# Fitting a minibinder to a glutamine amidohydrolase

How does a small protein grip a surface where oily side chains lie among charged ones, many of them on loops? Covering nonpolar groups is generally favorable, but any charge or backbone amide that loses its water needs a new partner. That is the problem at this site on protein N-terminal glutamine amidohydrolase from Caenorhabditis briggsae.

Target sequence: MLSAEEAPYQSCYCEENVYKLLEKLKPNLDDFFAVLISNDIKMIPLWKQKAERDPDVLWDYHVITISKNSDGSAKVYDFDSWIDWGVDFQTYWNQTMNEDEMKQFREKYRRKFRIIPARIYLSLLSSDRSHMLNPDGTYMKPPPEWPLIQNSTNSNLMNLIDMKLEFPETMVMDETEIRRFFSDA

The binder has 93 residues, with three helices and a long loop after helix 1.

Starting binder sequence: MTKKQKIFSRRLSVLLRRLKRKNPLLAGGNYDGFSPNQEIPVTDSDEDPEDESEIEFTEEEIAIGKEIVKNYKKSGSSLLLFQLADKAVEKVQ

Backbone model:
Amino acid sequence: MLSAEEAPYQSCYCEENVYKLLEKLKPNLDDFFAVLISNDIKMIPLWKQKAERDPDVLWDYHVITISKNSDGSAKVYDFDSWIDWGVDFQTYWNQTMNEDEMKQFREKYRRKFRIIPARIYLSLLSSDRSHMLNPDGTYMKPPPEWPLIQNSTNSNLMNLIDMKLEFPETMVMDETEIRRFFSDA
Amino acid sequence: MTKKQKIFSRRLSVLLRRLKRKNPLLAGGNYDGFSPNQEIPVTDSDEDPEDESEIEFTEEEIAIGKEIVKNYKKSGSSLLLFQLADKAVEKVQ
Repeated sequence: MLSAEEAPYQSCYCEENVYKLLEKLKPNLDDFFAVLISNDIKMIPLWKQKAERDPDVLWDYHVITISKNSDGSAKVYDFDSWIDWGVDFQTYWNQTMNEDEMKQFREKYRRKFRIIPARIYLSLLSSDRSHMLNPDGTYMKPPPEWPLIQNSTNSNLMNLIDMKLEFPETMVMDETEIRRFFSDA
Repeated sequence: MTKKQKIFSRRLSVLLRRLKRKNPLLAGGNYDGFSPNQEIPVTDSDEDPEDESEIEFTEEEIAIGKEIVKNYKKSGSSLLLFQLADKAVEKVQ
């Protein structure tokens, strides 16, 4: 795995940061997954995120990398977290998700996860960055200097974060299912 | 929930998402991305469109959403935002 400092990064373009990270790990992709996090209302709170505001950061979606190693351990790589790069899955989960508080809320607030094998993510993601445009055509946040990621004619990022849609070789999981999937315990 | 509460719950979620925008000054964060002064299209129609992008809101609905956002901005807590949204839904008869 690259260090966070060696990896390409652009603030607010988490799906592209993950794409560029995994691209640099080729051909050694077998243990790695892109994980898209969202919910039906596109309001997902995550804790321990790099922000000047407490207690949490309210994302519309977020994208991280998780490795599922051959020894059964899982490591998390989240560029936008205060938690250490490559932290064990259980530590990341306990500090980021605030699961016990979130369980008290209705289903629409609970986070869902699309788990995508790294090799599939590198062949699948297409984004024209249109979701980051203001009405006047300027970007809400400065875009990456690298070229658009275009694995298909049409942008599909917004469809990938829609957890009701099916994509071959991807898995949509709830909070219980993803914990089981990445837990060795 | 009643049928009316379920309809309003969906409408309120769409409204709050429209009031929310990414803050250009914060990487990854969207605390200041809500704009209670943002203009939201107003409708007198009682028909809901099938596409969420076409939903328009009454002035009363907009006022409810803006009040929720105002309290969220004071606290910075997404859990409070969710609590206030649910309380607004529970008041629908």

Every structure and every verdict on binding here comes from computation, not from experiment. Each mutant makes one or more swaps in the incumbent, the best binder so far, and is compared with it.

## The N-terminus and helices 1 and 3

What does R17I+D86M do, replacing a charged residue in each of helices 1 and 3?

The mutant comes out far behind in the prediction and is dropped. In the starting binder, R17 rests against target K42, while D86 forms a salt bridge with target R106 and a hydrogen bond with target Y109. The mutant cannot be placed reliably on the target. Methionine cannot replace those polar bonds, which may explain the loss, but neither swap is tested alone.

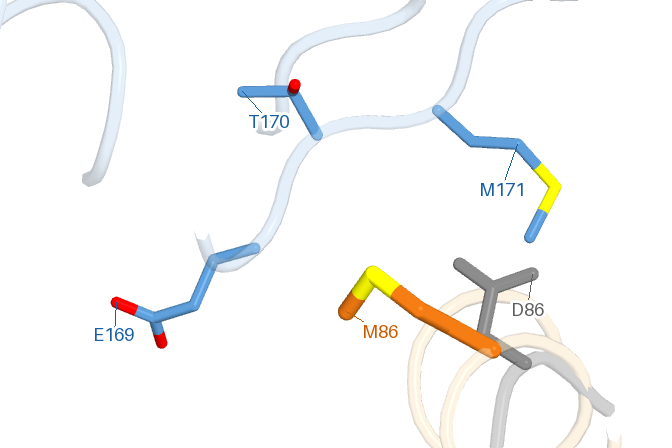
D86M is shown near target E169, T170 and M171, with the old binder laid onto the new pose, the old side chain gray, the new one orange and target residues blue. Dashes in these pictures mark polar contacts in a single prediction; the discussion ignores those that don't recur across predictions.

How does M1E+D86E fare, with glutamate at the N-terminus and in helix 3?

It comes out about level in the prediction, so the starting design stays. The binder docks differently, and E1 keeps no lasting contact where M1 lay against target R106. Binder E86 retains the bonds to target R106 and Y109 and adds a salt bridge to target K108. This basic patch appears to accept either acid.

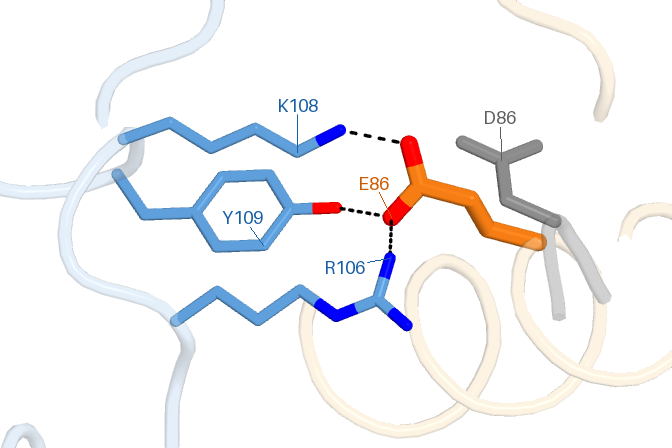
D86E is shown with target R106, K108 and Y109, the old binder overlaid on the new pose.

## The long loop and the end of helix 1

What follows when A27D puts a short acid in the long loop?

The prediction puts this mutant behind, and alanine stays. Binder A27 only grazes target S11, C12 and K141, while D27, in a different pose, finds no consistent partner. An unpaired charge or altered loop shape could be responsible, but the contacts do not settle it.

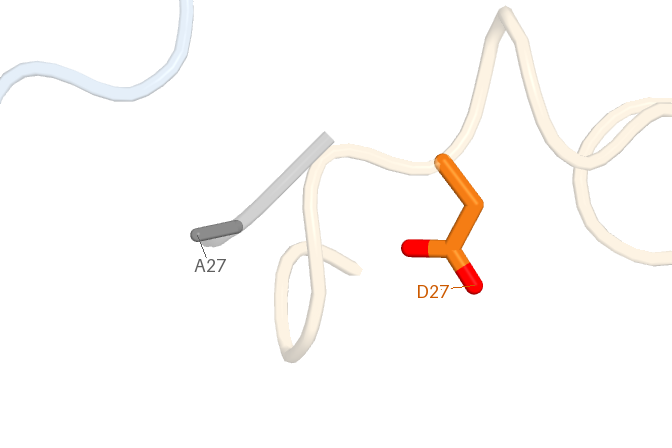
A27D is shown with the old binder overlaid on the new pose and no target residue near enough to draw.

And A27Q, with a longer, neutral side chain at the same loop position?

This one is roughly even in the prediction and is not kept. Q27 still brushes target K141, now along with target A51 and R53. Elsewhere, binder R17 and Y31 gain packing while binder L16 and F34 lose it, so the changes may cancel.

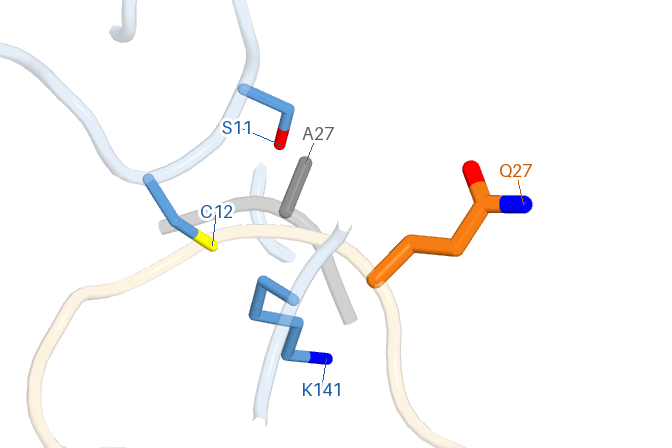
A27Q is shown with target S11, C12 and K141.

What comes of K20V, which puts a small branched side chain in helix 1?

It comes out slightly ahead in the prediction and becomes the incumbent. K20 lies against target M43 and L58 and hydrogen-bonds to the L58 backbone, whereas V20 only skims both residues. The pose shifts, however, and binder R21 gains a salt bridge with target D60. The benefit may come from this repositioning, since valine itself touches so little.

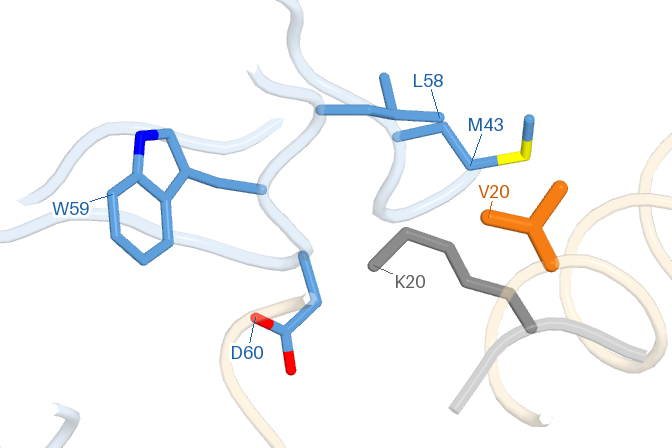
K20V is shown with target M43, L58, W59 and D60.

Does V20L, one carbon larger at this helix 1 position, make a difference?

It comes out behind in the prediction, so valine remains. Leucine meets target M43 and L58 just as lightly, but the pose shifts again. Binder R21, L25 and N30 gain contacts, while binder M1 leaves target R106 and binder S9 loses its hydrogen bonding to target K108. Side-chain shape here seems to influence how the whole helix sits.

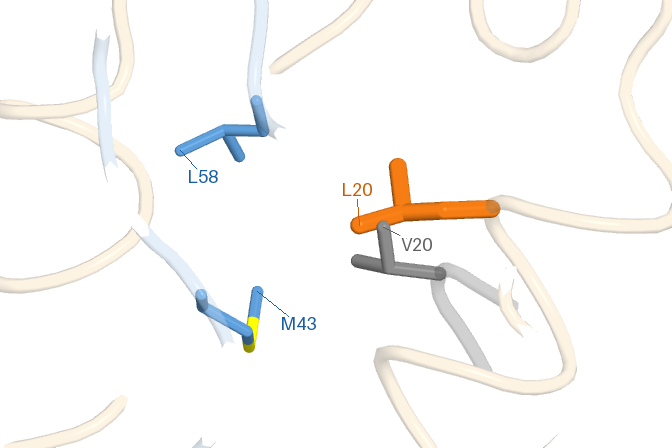
V20L is shown with target M43 and L58.

How does A27E+Q38E compare, adding two acids to the long loop?

The pair edges slightly ahead in the prediction, and both swaps are carried forward. Where A27 only grazes target D60, E27 forms a salt bridge with target R53, lies against target W59 and makes backbone-to-backbone hydrogen bonds with target L58 and D60. Binder E38 reaches target P135, whereas Q38 has no regular partner. In the shifted pose, binder L26 and S35 also gain packing. A closer-lying loop plausibly explains the gain, though neither swap can take sole credit.

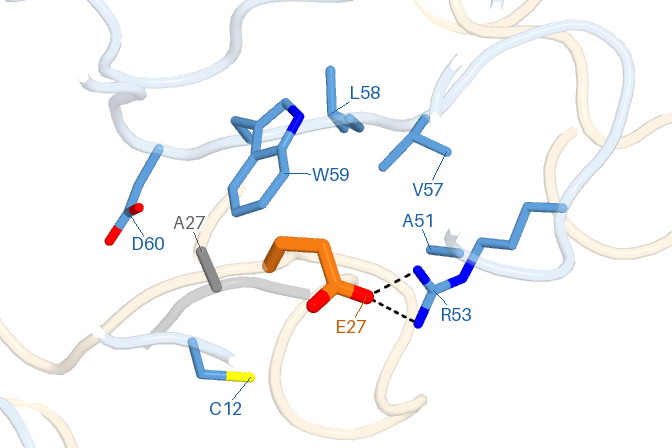
A27E is shown with target residues including R53, L58, W59 and D60.

## The face of helix 3 and the start of the loop

What happens when F82I trades an aromatic ring for a branched chain in helix 3?

The mutant falls far behind in the prediction and is discarded. F82 nestles among target M43, P45, F105 and Y109, and with isoleucine no dependable pose emerges. Both side chains are hydrophobic, so the patch probably favors the reach and flat face of the ring, which can span methionine and aromatic neighbors.

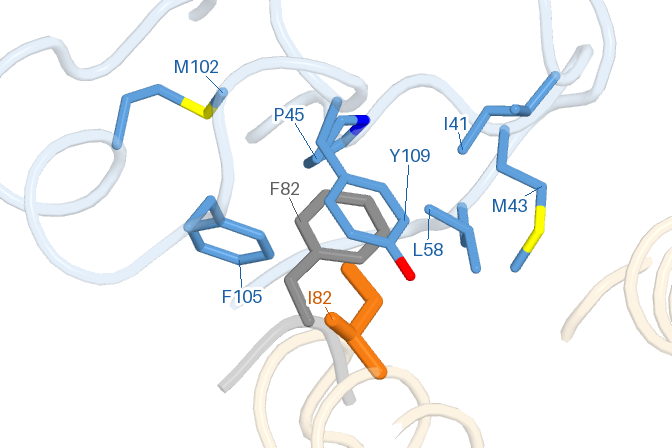
F82I is shown with target residues including M43, P45, F105 and Y109.

Where does P24G leave the design, exchanging proline for glycine early in the long loop?

It comes out ahead in the prediction and takes over as the incumbent. The backbone of P24 hydrogen-bonds to target R53, which G24 hardly contacts, but the backbone of binder L25 picks up that role. Binder Y31 also gains packing against target I161, and binder F82 against target I41. Glycine allows backbone angles that proline forbids, which may let neighboring residues settle more comfortably.

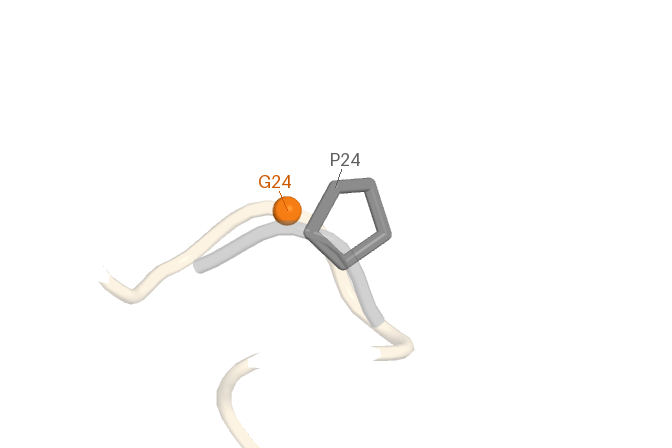
P24G is shown with no target residue near enough to draw.

## Side chains along the long loop

What is the effect of Y31N, a small amide in place of a ring in the loop?

The prediction is essentially unchanged, and tyrosine stays. Y31 lies against target K42, D60, M158 and I161, with a backbone hydrogen bond to D60. N31 instead bonds to the backbone of target S130, H131 and L133. The loop apparently has another resting place, where polar bonds compensate for lost packing.

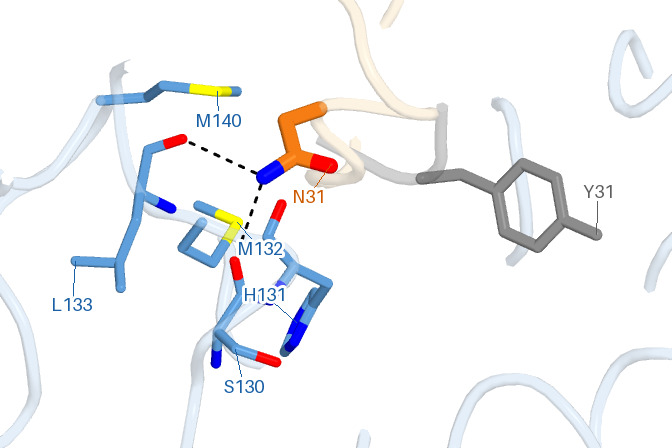
Y31N is shown with target S130, H131, M132, L133 and M140, the old binder overlaid on the new pose.

How does the loop respond to two leucines in E27L+S35L?

The mutant comes out about level in the prediction, and neither swap is kept. L27 gives up the salt bridge to target R53 but preserves packing with target V57 and W59 and the backbone bonds to target L58 and D60. Binder position 35 exchanges a hydrogen bond to target N134 for contact with target P135. The preserved backbone pairing may be why so little changes.

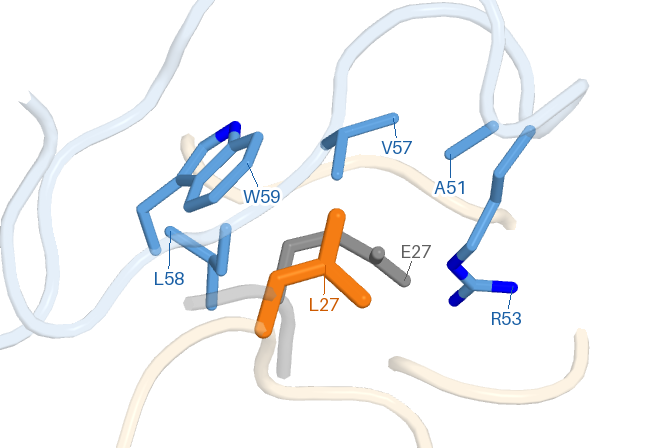
E27L is shown with target A51, R53, V57, L58 and W59.

What about E27A, which returns this loop position to alanine?

The result is a near tie in the prediction, so glutamate remains. A27 lacks the salt bridge to target R53, yet still touches target W59 and pairs with the backbone of target L58 and D60. The charge therefore looks dispensable in this incumbent, although a new salt bridge between binder E52 and target K42 may mask a cost.

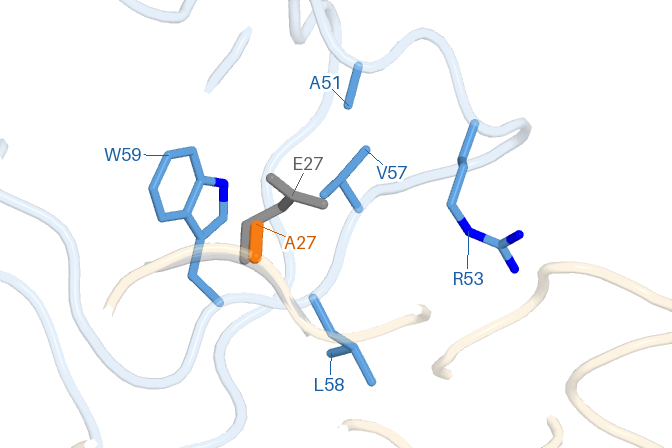
E27A is shown with target A51, R53, V57, L58 and W59.

## Around helix 3 and across the loop

What does S77M bring to the loop just before helix 3?

It leaves the prediction about where it was and is set aside. Serine and methionine both rest against target P55, so the longer chain finds no additional partner. Farther away, binder S9, G24 and N30 gain hydrogen bonds while binder Y31 loses contacts, with no evident net benefit.

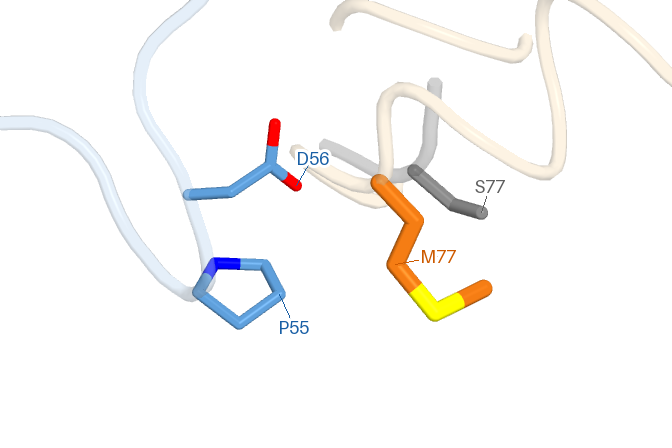
S77M is shown with target P55 and D56.

How does N30D do, turning an amide in the long loop into an acid?

It runs about even with the incumbent in the prediction and is not adopted. N30 lies against target M140, whereas D30 forms a salt bridge with target K42, bonds through its backbone to target D60 and touches target Y61 and M158. Meanwhile, binder Y31 loses its hold on target K42 and D60. The two neighbors seem largely to trade partners.

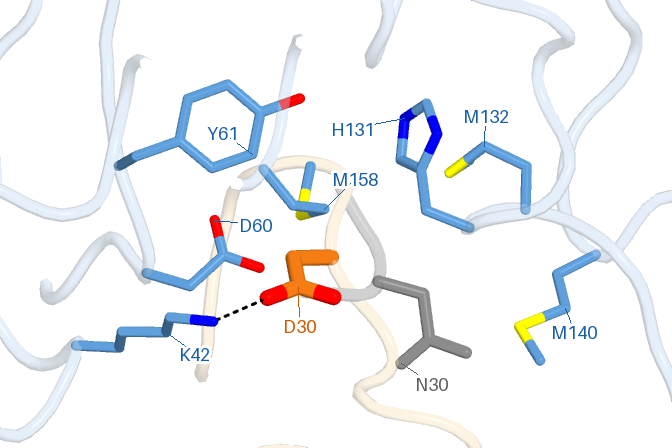
N30D is shown with target residues including K42, D60, Y61, M140 and M158.

What results from Y31H+D86E, one swap in the long loop and one in helix 3?

Neither design pulls ahead in the prediction, and the incumbent stays. H31 leaves the tyrosine's partners for target S130, H131 and M140, much as asparagine does. Binder E86 keeps the salt bridge to target R106 and the hydrogen bond to target Y109, but lacks the bridge that D86 now makes to target K108. Both positions appear to tolerate these alternatives.

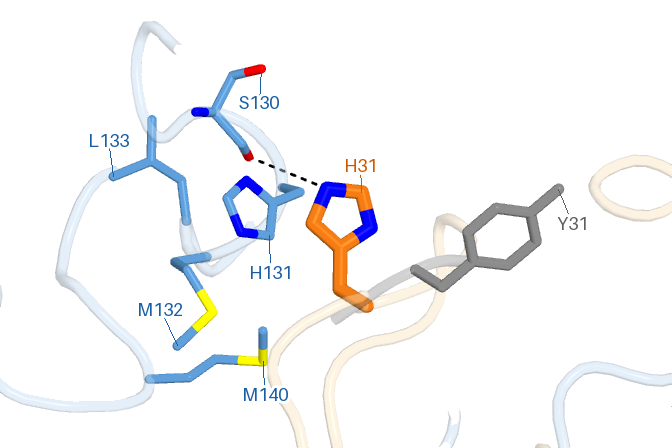
Y31H is shown with target S130, H131, M132, L133 and M140, the old binder overlaid on the new pose.

Where does E27Y+F82V land, adding a ring to the long loop and taking one from helix 3?

It comes out behind in the prediction and is dropped. Y27 keeps the backbone pairing with target L58 and D60 but loses the salt bridge to target R53. V82 still meets target F105 and Y109 but no longer reaches target I41 and M43. Given F82I, the smaller residue at binder position 82 is the likelier cause, though this mutant does not separate the swaps.

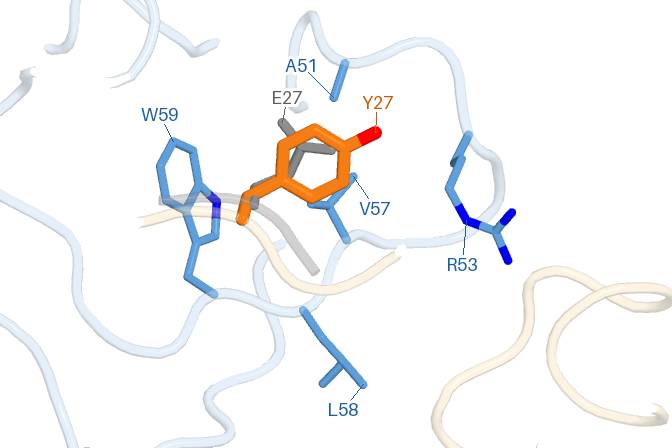
E27Y is shown with target A51, R53, V57, L58 and W59.

## The whole interface

The best design carries K20V+P24G+A27E+Q38E. It comes out far ahead of the starting binder in the prediction, and its interface is modelled with confidence.

Final binder sequence: MTKKQKIFSRRLSVLLRRLVRKNGLLEGGNYDGFSPNEEIPVTDSDEDPEDESEIEFTEEEIAIGKEIVKNYKKSGSSLLLFQLADKAVEKVQ

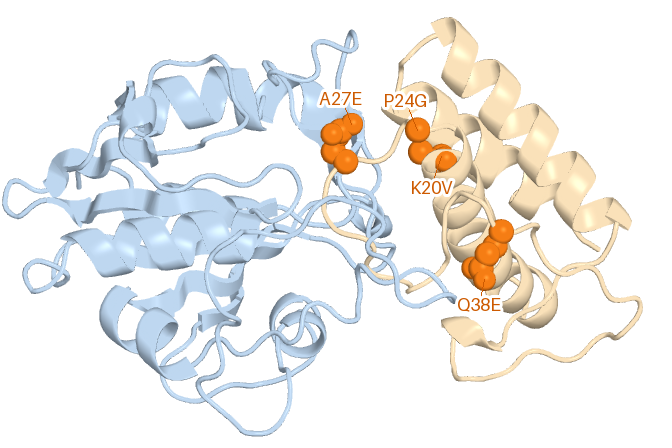
The final complex is shown with the target pale blue, the binder pale orange and the side chains that differ from the start as orange spheres.

On helix 3, the predictions favor phenylalanine at binder position 82, spanning target I41, M43, F105 and Y109. Beside it they favor an acid of either length at position 86, facing target R106 and Y109. On helix 1, they prefer valine at position 20 to leucine, and slightly to lysine, in a pose where binder R17 lies against target K42 and M43 and binder R21 pairs with target D60.

In the long loop, the predictions favor glycine over proline at binder position 24, and a backbone at position 27 that pairs with target L58 and D60. Once that pairing exists, alanine serves about as well as glutamate. Binder positions 30, 31 and 77 accept the alternatives tried without gaining from them.

The changes to avoid, by these predictions, are a smaller aliphatic residue at binder position 82, nonpolar replacements for R17 and D86 together, and, at least in the starting design, aspartate at position 27.